# Side-chain substitutions in a minibinder against L-ectoine synthase

The starting design is a 65-residue minibinder that lays its third strand alongside a strand of its target, L-ectoine synthase from Halomonas. All structures and binding changes described here come from a computational model's assessment of each variant, and none is measured.

Target sequence: MREICHERHETIRNKNNCINLKTASFTSLRVVTKKYNSLFSIHDTTIYKDEILELCYRKNEEYVYIIEGEGEIYDYNTQKNYKLEPNTIYHVSENDKHRLTAKTNLRGICIFTPACRGDIEHDEDGSY

Starting binder: GDDDVEVLIESDRPLTPEERERVRALAERLVRNLDSPDWDIDEDIDFNIIITKNGERRVYVFGAQ

Here is the predicted structure of the unmutated complex.
């Protein structure tokens, strides 16, 4: 007999089977990752107010559903800006360069395919 | 030239000497123009470049992992 899986956000944050990534620029709760043999991963990510992120995912595409905050996404391919606000959905394919600008803390549910490993965050000073 | 510039590179593994040079060269280009669309790098690693220039902070994210 198979049972459905149900977890509260705070329970997920405290479990060994997910990763709560924190950086100076964003936090990301990696709720579903490659570890679950999933075709995709799901991250609950907040970009801190005033951060400007330049992004290009070489191996994944991403769908993001914005649930809180305000910001902008700039599409380098078309040179167009779009407002991000709650209930906005955007999609980027592999190698699509884009810029996210957080006007407030900007929180989204991010769905990546193929699934991410979910364990990247290393500080390394590249000055030599 | 008295710009106040800080550059930080984060990666999921230590960079080889060749990778480090290419990433450093990229970072130098980005310091000259934070809005440059020319930040492709042909590396099989996930990394971030964080540049603060005269109070403006920009984070370049390569890879979702």

Binder Val59 and Val61 pair through backbone hydrogen bonds with the target segment from Ile52 to Cys56. On the same binder strand, Arg57 and Arg58 form salt bridges with target Glu51 and Glu54, respectively. A binder loop sets Trp39 against target Glu54, Leu55, Cys56, Tyr76 and Lys97, while its Asp35 and Asp40 pair with target Arg99 and Lys97. Elsewhere, binder Leu8 and Asp12 touch target Glu124 and Ile120.

Each candidate makes one substitution in the running best, which at first is the starting design.

## 1. Tyr60Arg

Predicted binding is greatly reduced by Tyr60Arg. The tyrosine, in the binder's third strand, rests against target Glu54. Arginine might seem a natural partner for that acid, yet the candidate cannot be placed reliably on the target. The aromatic ring may supply packing or strand support that a flexible, charged chain lacks.

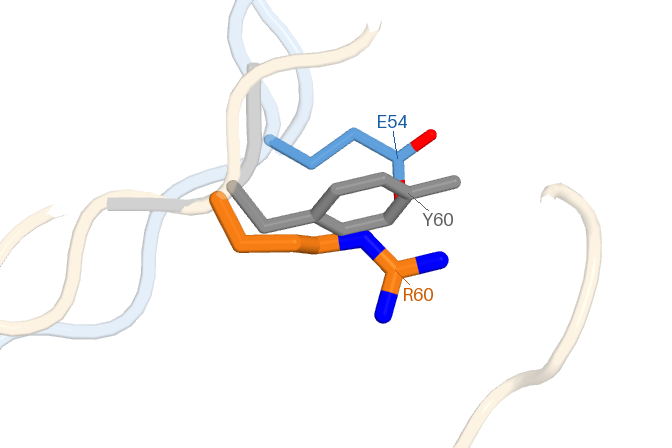
Tyr60Arg beside target Glu54, with the old side chain in gray, the new one in orange and the target in blue. Dashes in these pictures mark polar contacts in a single prediction; only those that persist from model to model count as bonds in the text.

## 2. Arg58Leu

The Arg58Leu candidate ranks lower than the running best. This third-strand arginine lies against target Ile52 and forms a salt bridge with Glu54, although it also sits near the like charge of target Arg99. Leucine can offer only nonpolar contact, and its binding position is uncertain. The salt bridge is probably worth more than relief from the repulsion.

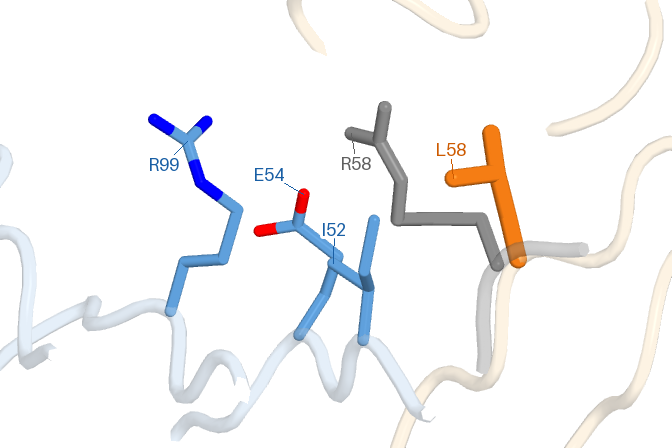
Arg58Leu with target Ile52, Glu54 and Arg99.

## 3. Glu10Leu

Glu10Leu is predicted to weaken binding. In the binder's first strand, the glutamate only grazes target His122, Asp123 and Glu124. Leucine settles against His122, but binder Trp39 loses target Tyr76, and binder Asp40 loses its salt bridge to target Lys97. These losses appear to outweigh the local gain.

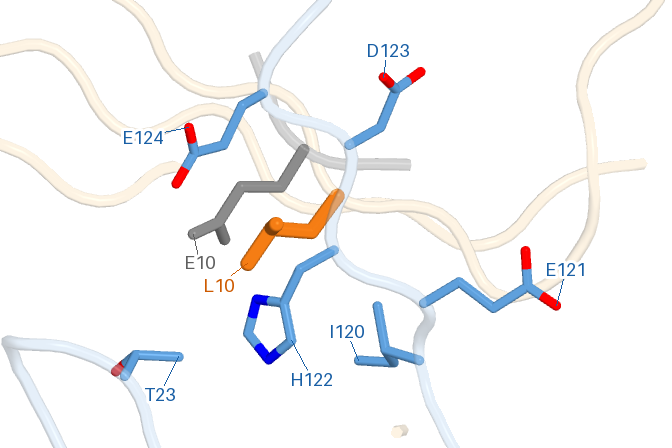
Glu10Leu near target Thr23 and the stretch from Ile120 to Glu124.

## 4. Val61Ala

With Val61Ala, the modelled interaction gets weaker. The third-strand valine contacts target Leu55 and makes backbone hydrogen bonds to Glu54 and Cys56, whereas the alanine candidate has no dependable placement. Alanine offers less nonpolar surface and favors strands less than valine does, and either difference could matter.

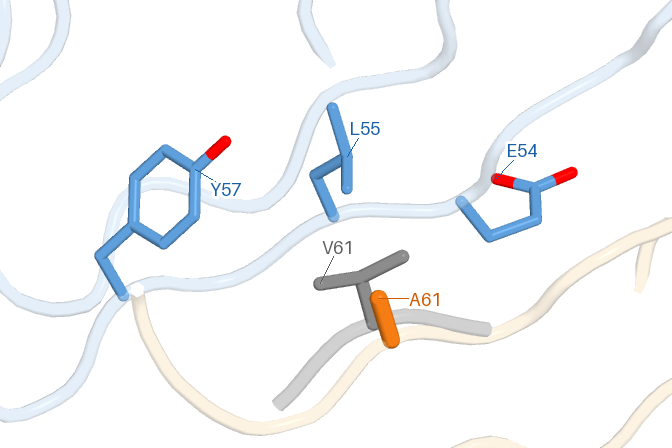
Val61Ala opposite target Glu54, Leu55 and Tyr57.

## 5. Ile9Tyr

Ile9Tyr is predicted to be tolerated, ranking about level with the running best. The first-strand isoleucine brushes target Glu124, Asp125 and Gly126. Tyrosine makes no consistent target contact, and binder Arg58 loses its packing against target Glu54. The light contacts at position 9 seem dispensable, but with no gain the substitution is not kept.

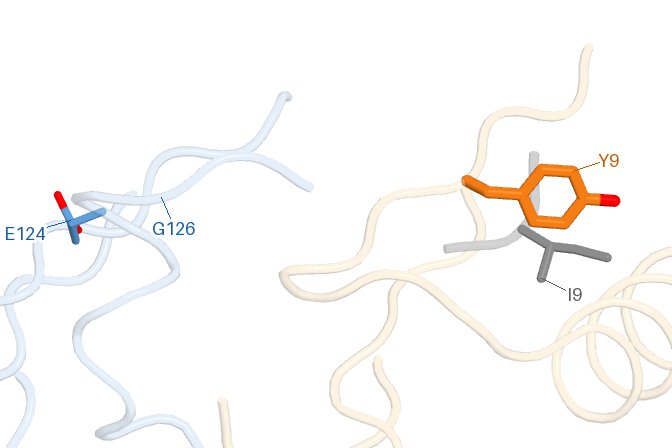
Ile9Tyr near target Glu124 and Gly126.

## 6. Leu8Ile

Predicted binding is essentially unchanged by Leu8Ile. Leucine, in the first strand, leans on target Glu124, while its isomer just reaches Gly126. Packing also lapses between binder Asp12 and target Ile120, and between binder Arg58 and target Glu54, apparently at little cost. The starting design remains the running best.

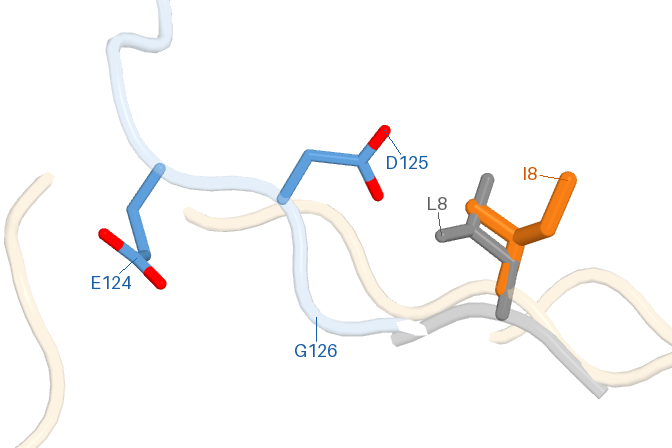
Leu8Ile alongside target Glu124, Asp125 and Gly126.

## 7. Glu10Ile

The candidate carrying Glu10Ile ranks lower. Like leucine, isoleucine turns a glancing contact with target His122 into closer packing, but this time binder Asp35 loses its salt bridge to target Arg99. Both nonpolar replacements cost contacts in the binder's Trp39 loop, suggesting that they disturb how the binder sits.

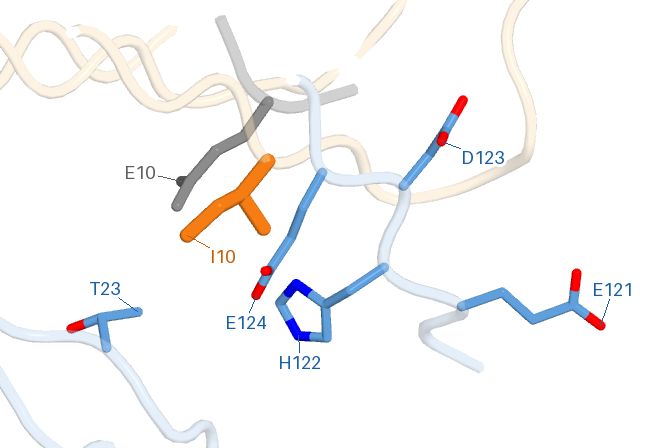
Glu10Ile with target Thr23 and the stretch from Glu121 to Glu124.

## 8. Val61Asn

Val61Asn is predicted to be damaging. Asparagine retains the contact with target Leu55 and the backbone pairing with Glu54, but loses the pairing with Cys56. Binder Glu56 gains contact with target Ile52, while binder Asp12 leaves target Ile120. As with alanine, a plausible cause is that the replacement is less hydrophobic and less suited to a strand.

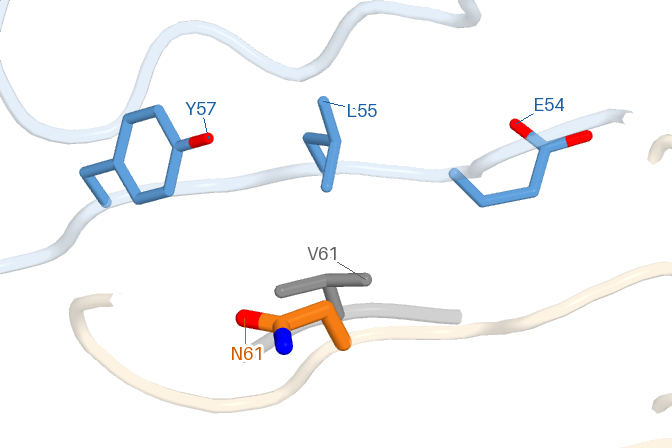
Val61Asn facing target Glu54, Leu55 and Tyr57.

## 9. Tyr60Asp

The modelled interaction gets much weaker with Tyr60Asp. A short acid replaces the ring that lies against target Glu54, and no convincing bound arrangement emerges. Charge repulsion may contribute, but arginine also fares badly here, so loss of the tyrosine is the likelier common cause.

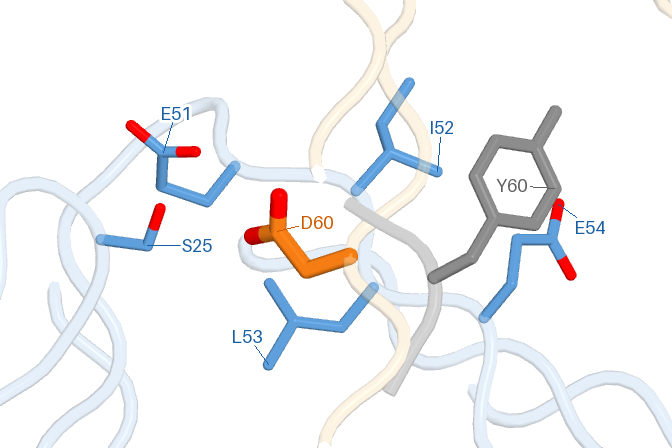
Tyr60Asp, with the variant laid onto the earlier design's pose, beside target Ser25 and Glu51 through Glu54.

## 10. Ser11His

Ser11His reduces predicted binding. The first-strand serine lightly touches target His122, whereas histidine rests against Asp123. Binder Gln65 gains a backbone hydrogen bond with target Gly118, but the salt bridge from binder Asp35 to target Arg99 disappears. As at position 10, added contact with this part of the target seems not to repay a loss elsewhere.

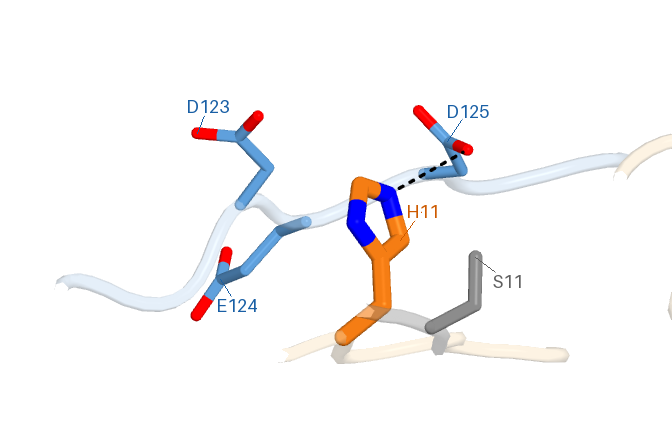
Ser11His near target Asp123, Glu124 and Asp125.

## 11. Ile9Lys

Ile9Lys ranks far lower than the running best. The isoleucine skims target Glu124 and Asp125, acids that might be expected to welcome lysine, yet the candidate's position on the target is unresolved. The contacts do not explain so large a drop. Since tyrosine is tolerated, the binder may need a bulky, largely nonpolar residue here for its own fold.

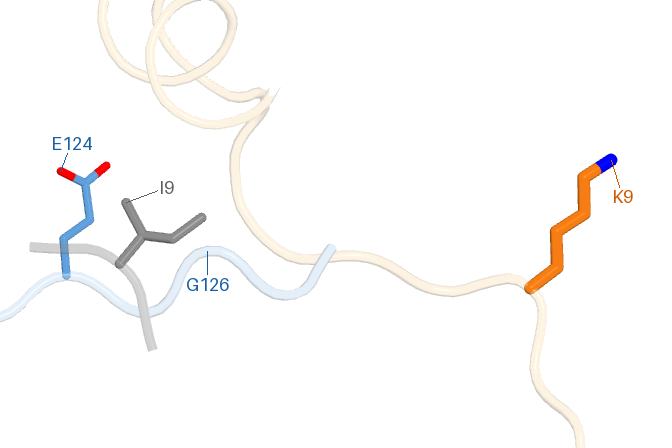
Ile9Lys, superimposed on the earlier design's pose, with target Glu124 and Gly126.

## 12. Tyr60Lys

Tyr60Lys is predicted to weaken binding. The ring that contacts target Glu54 is again removed, and again the complex cannot be modelled with confidence. The penalty is smaller than with arginine or aspartate, but the pattern suggests that neither charge replaces what tyrosine provides.

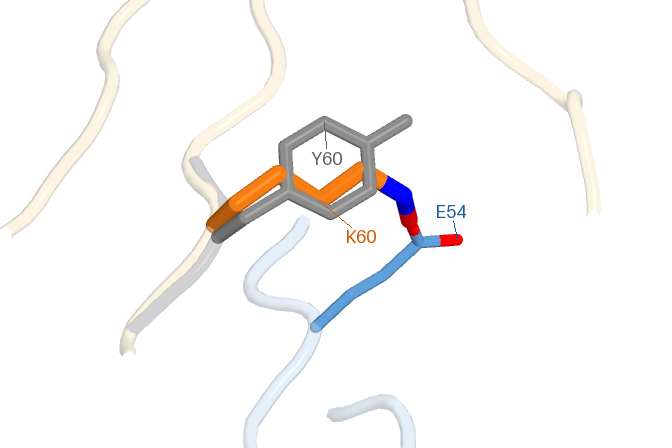
Tyr60Lys next to target Glu54.

## 13. Gln65Ile

Predicted binding is greatly improved by Gln65Ile, and this candidate becomes the running best. Glutamine at the binder's C terminus has no lasting target contact. Isoleucine nestles among target Phe26, Thr45, Leu55 and Cys110, and its backbone forms hydrogen bonds with target Ser28, His43 and Thr45. The binder shifts, bringing its Val61 against target Phe26 and letting its Ala64 backbone bond to target Arg30.

The likely explanation is that a hydrophobic side chain suits this largely nonpolar pocket and holds a loose chain end where its backbone can find polar partners.

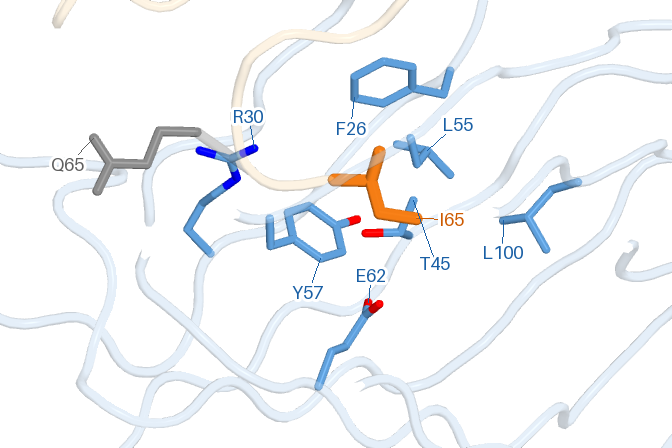
Gln65Ile, with the old binder laid onto the new pose, among target residues including Phe26, Arg30, Thr45 and Leu55.

## 14. Val59Gly

Against the new running best, Val59Gly is predicted to be severely damaging. Glycine keeps the third strand's backbone hydrogen bonds to target Ile52 and Glu54 but loses valine's packing against Ser25 and Leu53. The binder moves, its Asp35 and Asp40 salt bridges break, and its Ile65 loses target Cys110. Valine's bulk and stiffer backbone probably help to align the whole interface.

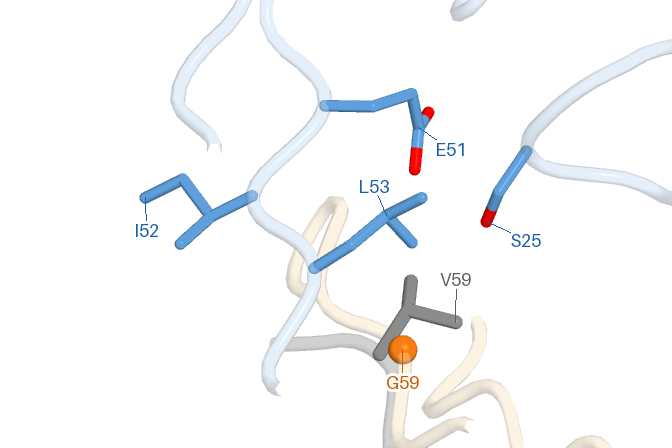
Val59Gly with target Ser25, Glu51, Ile52 and Leu53.

## 15. Val61Tyr

With Val61Tyr, predicted binding is sharply reduced. Tyrosine keeps contact with target Phe26 and Leu55 and the backbone bond to Glu54, but loses Leu53. Binder Ile65 gains contact with target Ile47 while losing its hydrogen bond to His43. Binder Glu10 also loses a hydrogen bond to target Ala24, and binder Val59 leaves target Ser25. The ring seems too large for a site that valine fits.

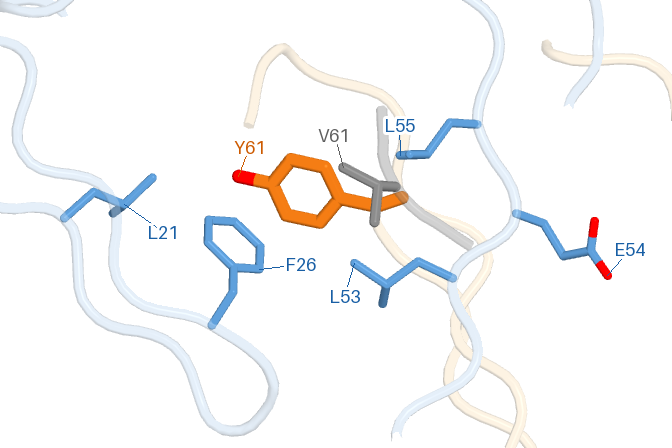
Val61Tyr amid target Leu21, Phe26, Leu53, Glu54 and Leu55.

## 16. Arg57Tyr

The Arg57Tyr candidate ranks much lower. This arginine in the binder's third strand lies along target Glu51, forms a salt bridge with it and hydrogen-bonds to target Ser25. With tyrosine, the model finds no trustworthy binding position. A neutral ring presumably cannot stand in for the long, positively charged side chain.

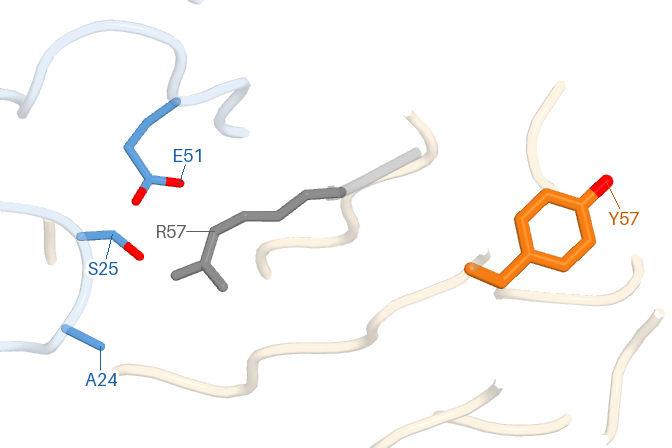
Arg57Tyr, overlaid on the earlier design's pose, near target Ala24, Ser25 and Glu51.

## 17. Asp12Glu

Asp12Glu is predicted to strengthen binding. In the running best, this loop aspartate has no stable target partner. Glutamate forms a salt bridge with target Arg117, and binder Asp46 now pairs with that arginine too. The extra methylene group probably gives the same charge the reach it needs. Glu12 joins Ile65 in the running best.

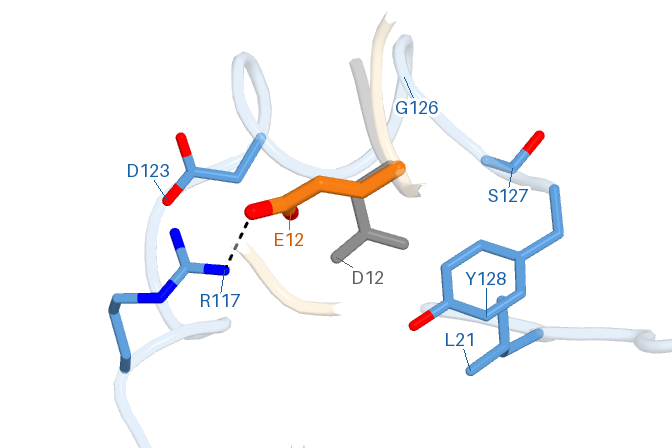
Asp12Glu with target residues including Arg117, Asp123 and Tyr128.

## 18. Arg58Lys

The modelled interaction gets weaker with Arg58Lys. Lysine preserves the packing against target Ile52 and Glu54 and the salt bridge to Glu54, and it remains close to target Arg99. However, binder Asp35 loses its bridge to that arginine, and binder Ile65 loses target Leu55. The local contacts do not explain the decline, though arginine's broader charged group may position its surroundings better.

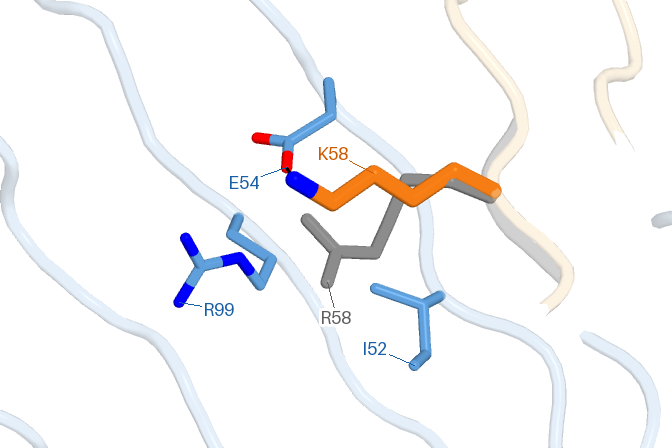
Arg58Lys beside target Ile52, Glu54 and Arg99.

## 19. Arg57Ala

Arg57Ala is predicted to weaken binding greatly. Alanine gives up the interactions with target Glu51 and Ser25 and merely grazes Ile52. Binder Glu10 and Val59 also lose their packing against target Thr23 and Ser25, respectively. That both a small and a large neutral replacement fare poorly points to the importance of arginine's charge and hydrogen bonding.

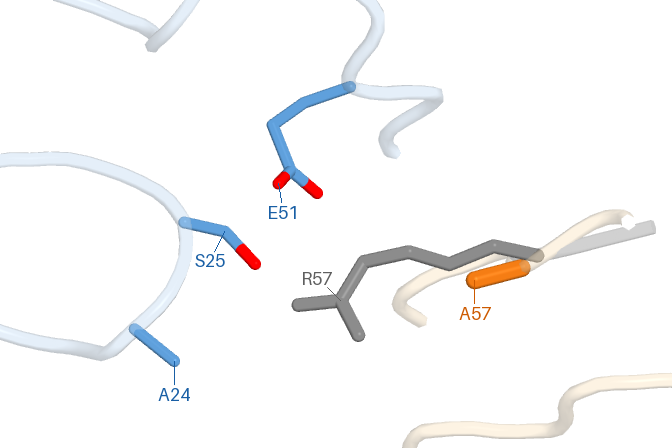
Arg57Ala with target Ala24, Ser25 and Glu51.

## The resulting design

The best design overall carries Gln65Ile and Asp12Glu. It ranks far higher than the starting design, and its interface is predicted with confidence.

Final binder: GDDDVEVLIESERPLTPEERERVRALAERLVRNLDSPDWDIDEDIDFNIIITKNGERRVYVFGAI

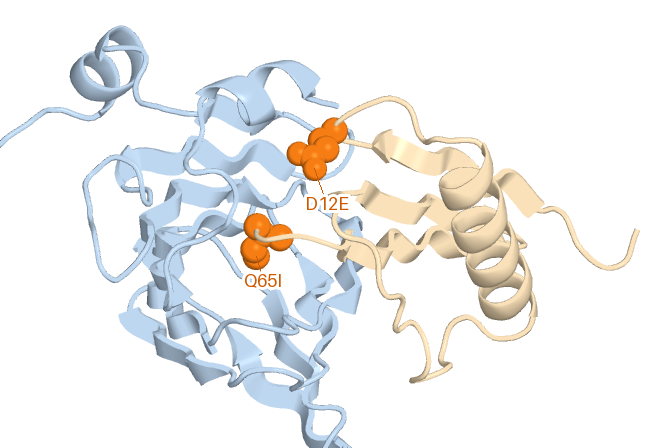
The whole final complex, with the target in pale blue, the binder in pale orange and the substituted side chains, Glu12 and Ile65, as orange spheres.

## What this target wants from a binder

The predictions favor a binder strand paired with target Ile52 through Glu54, followed by a hydrophobic C-terminal anchor. Isoleucine at binder position 65 provides that anchor among target Phe26, Thr45, Leu55 and Cys110. Along the binder strand, the preferred side chains are arginines at 57 and 58 for target Glu51 and Glu54, tyrosine at 60, and compact, branched valines at 59 and 61 for the nonpolar surface around target Leu53.

Around this strand, the favored design meets basic target residues with acids. Binder Glu12 and Asp46 engage target Arg117, while binder Asp35, Asp40 and Asp42 pair with target Arg99, Lys97 and Arg58, respectively. Of these acids, only position 12 is tested by substitution, so the value of the others, like that of binder Trp39, is inferred from contacts alone. Binder Glu10 is worth keeping, and in the final model it touches target Thr23 and Tyr128 and bonds to the backbone of Ala24.

On the binder, the predictions argue against charged replacements at 60, lysine at 9, leucine or isoleucine at 10, and histidine at 11. They also disfavor removing the side chain at 59, making 61 smaller, polar or much larger, and replacing the arginine at 57 or 58, even with lysine at 58. A new local contact is most promising when the strand pairing and the surrounding salt bridges survive it.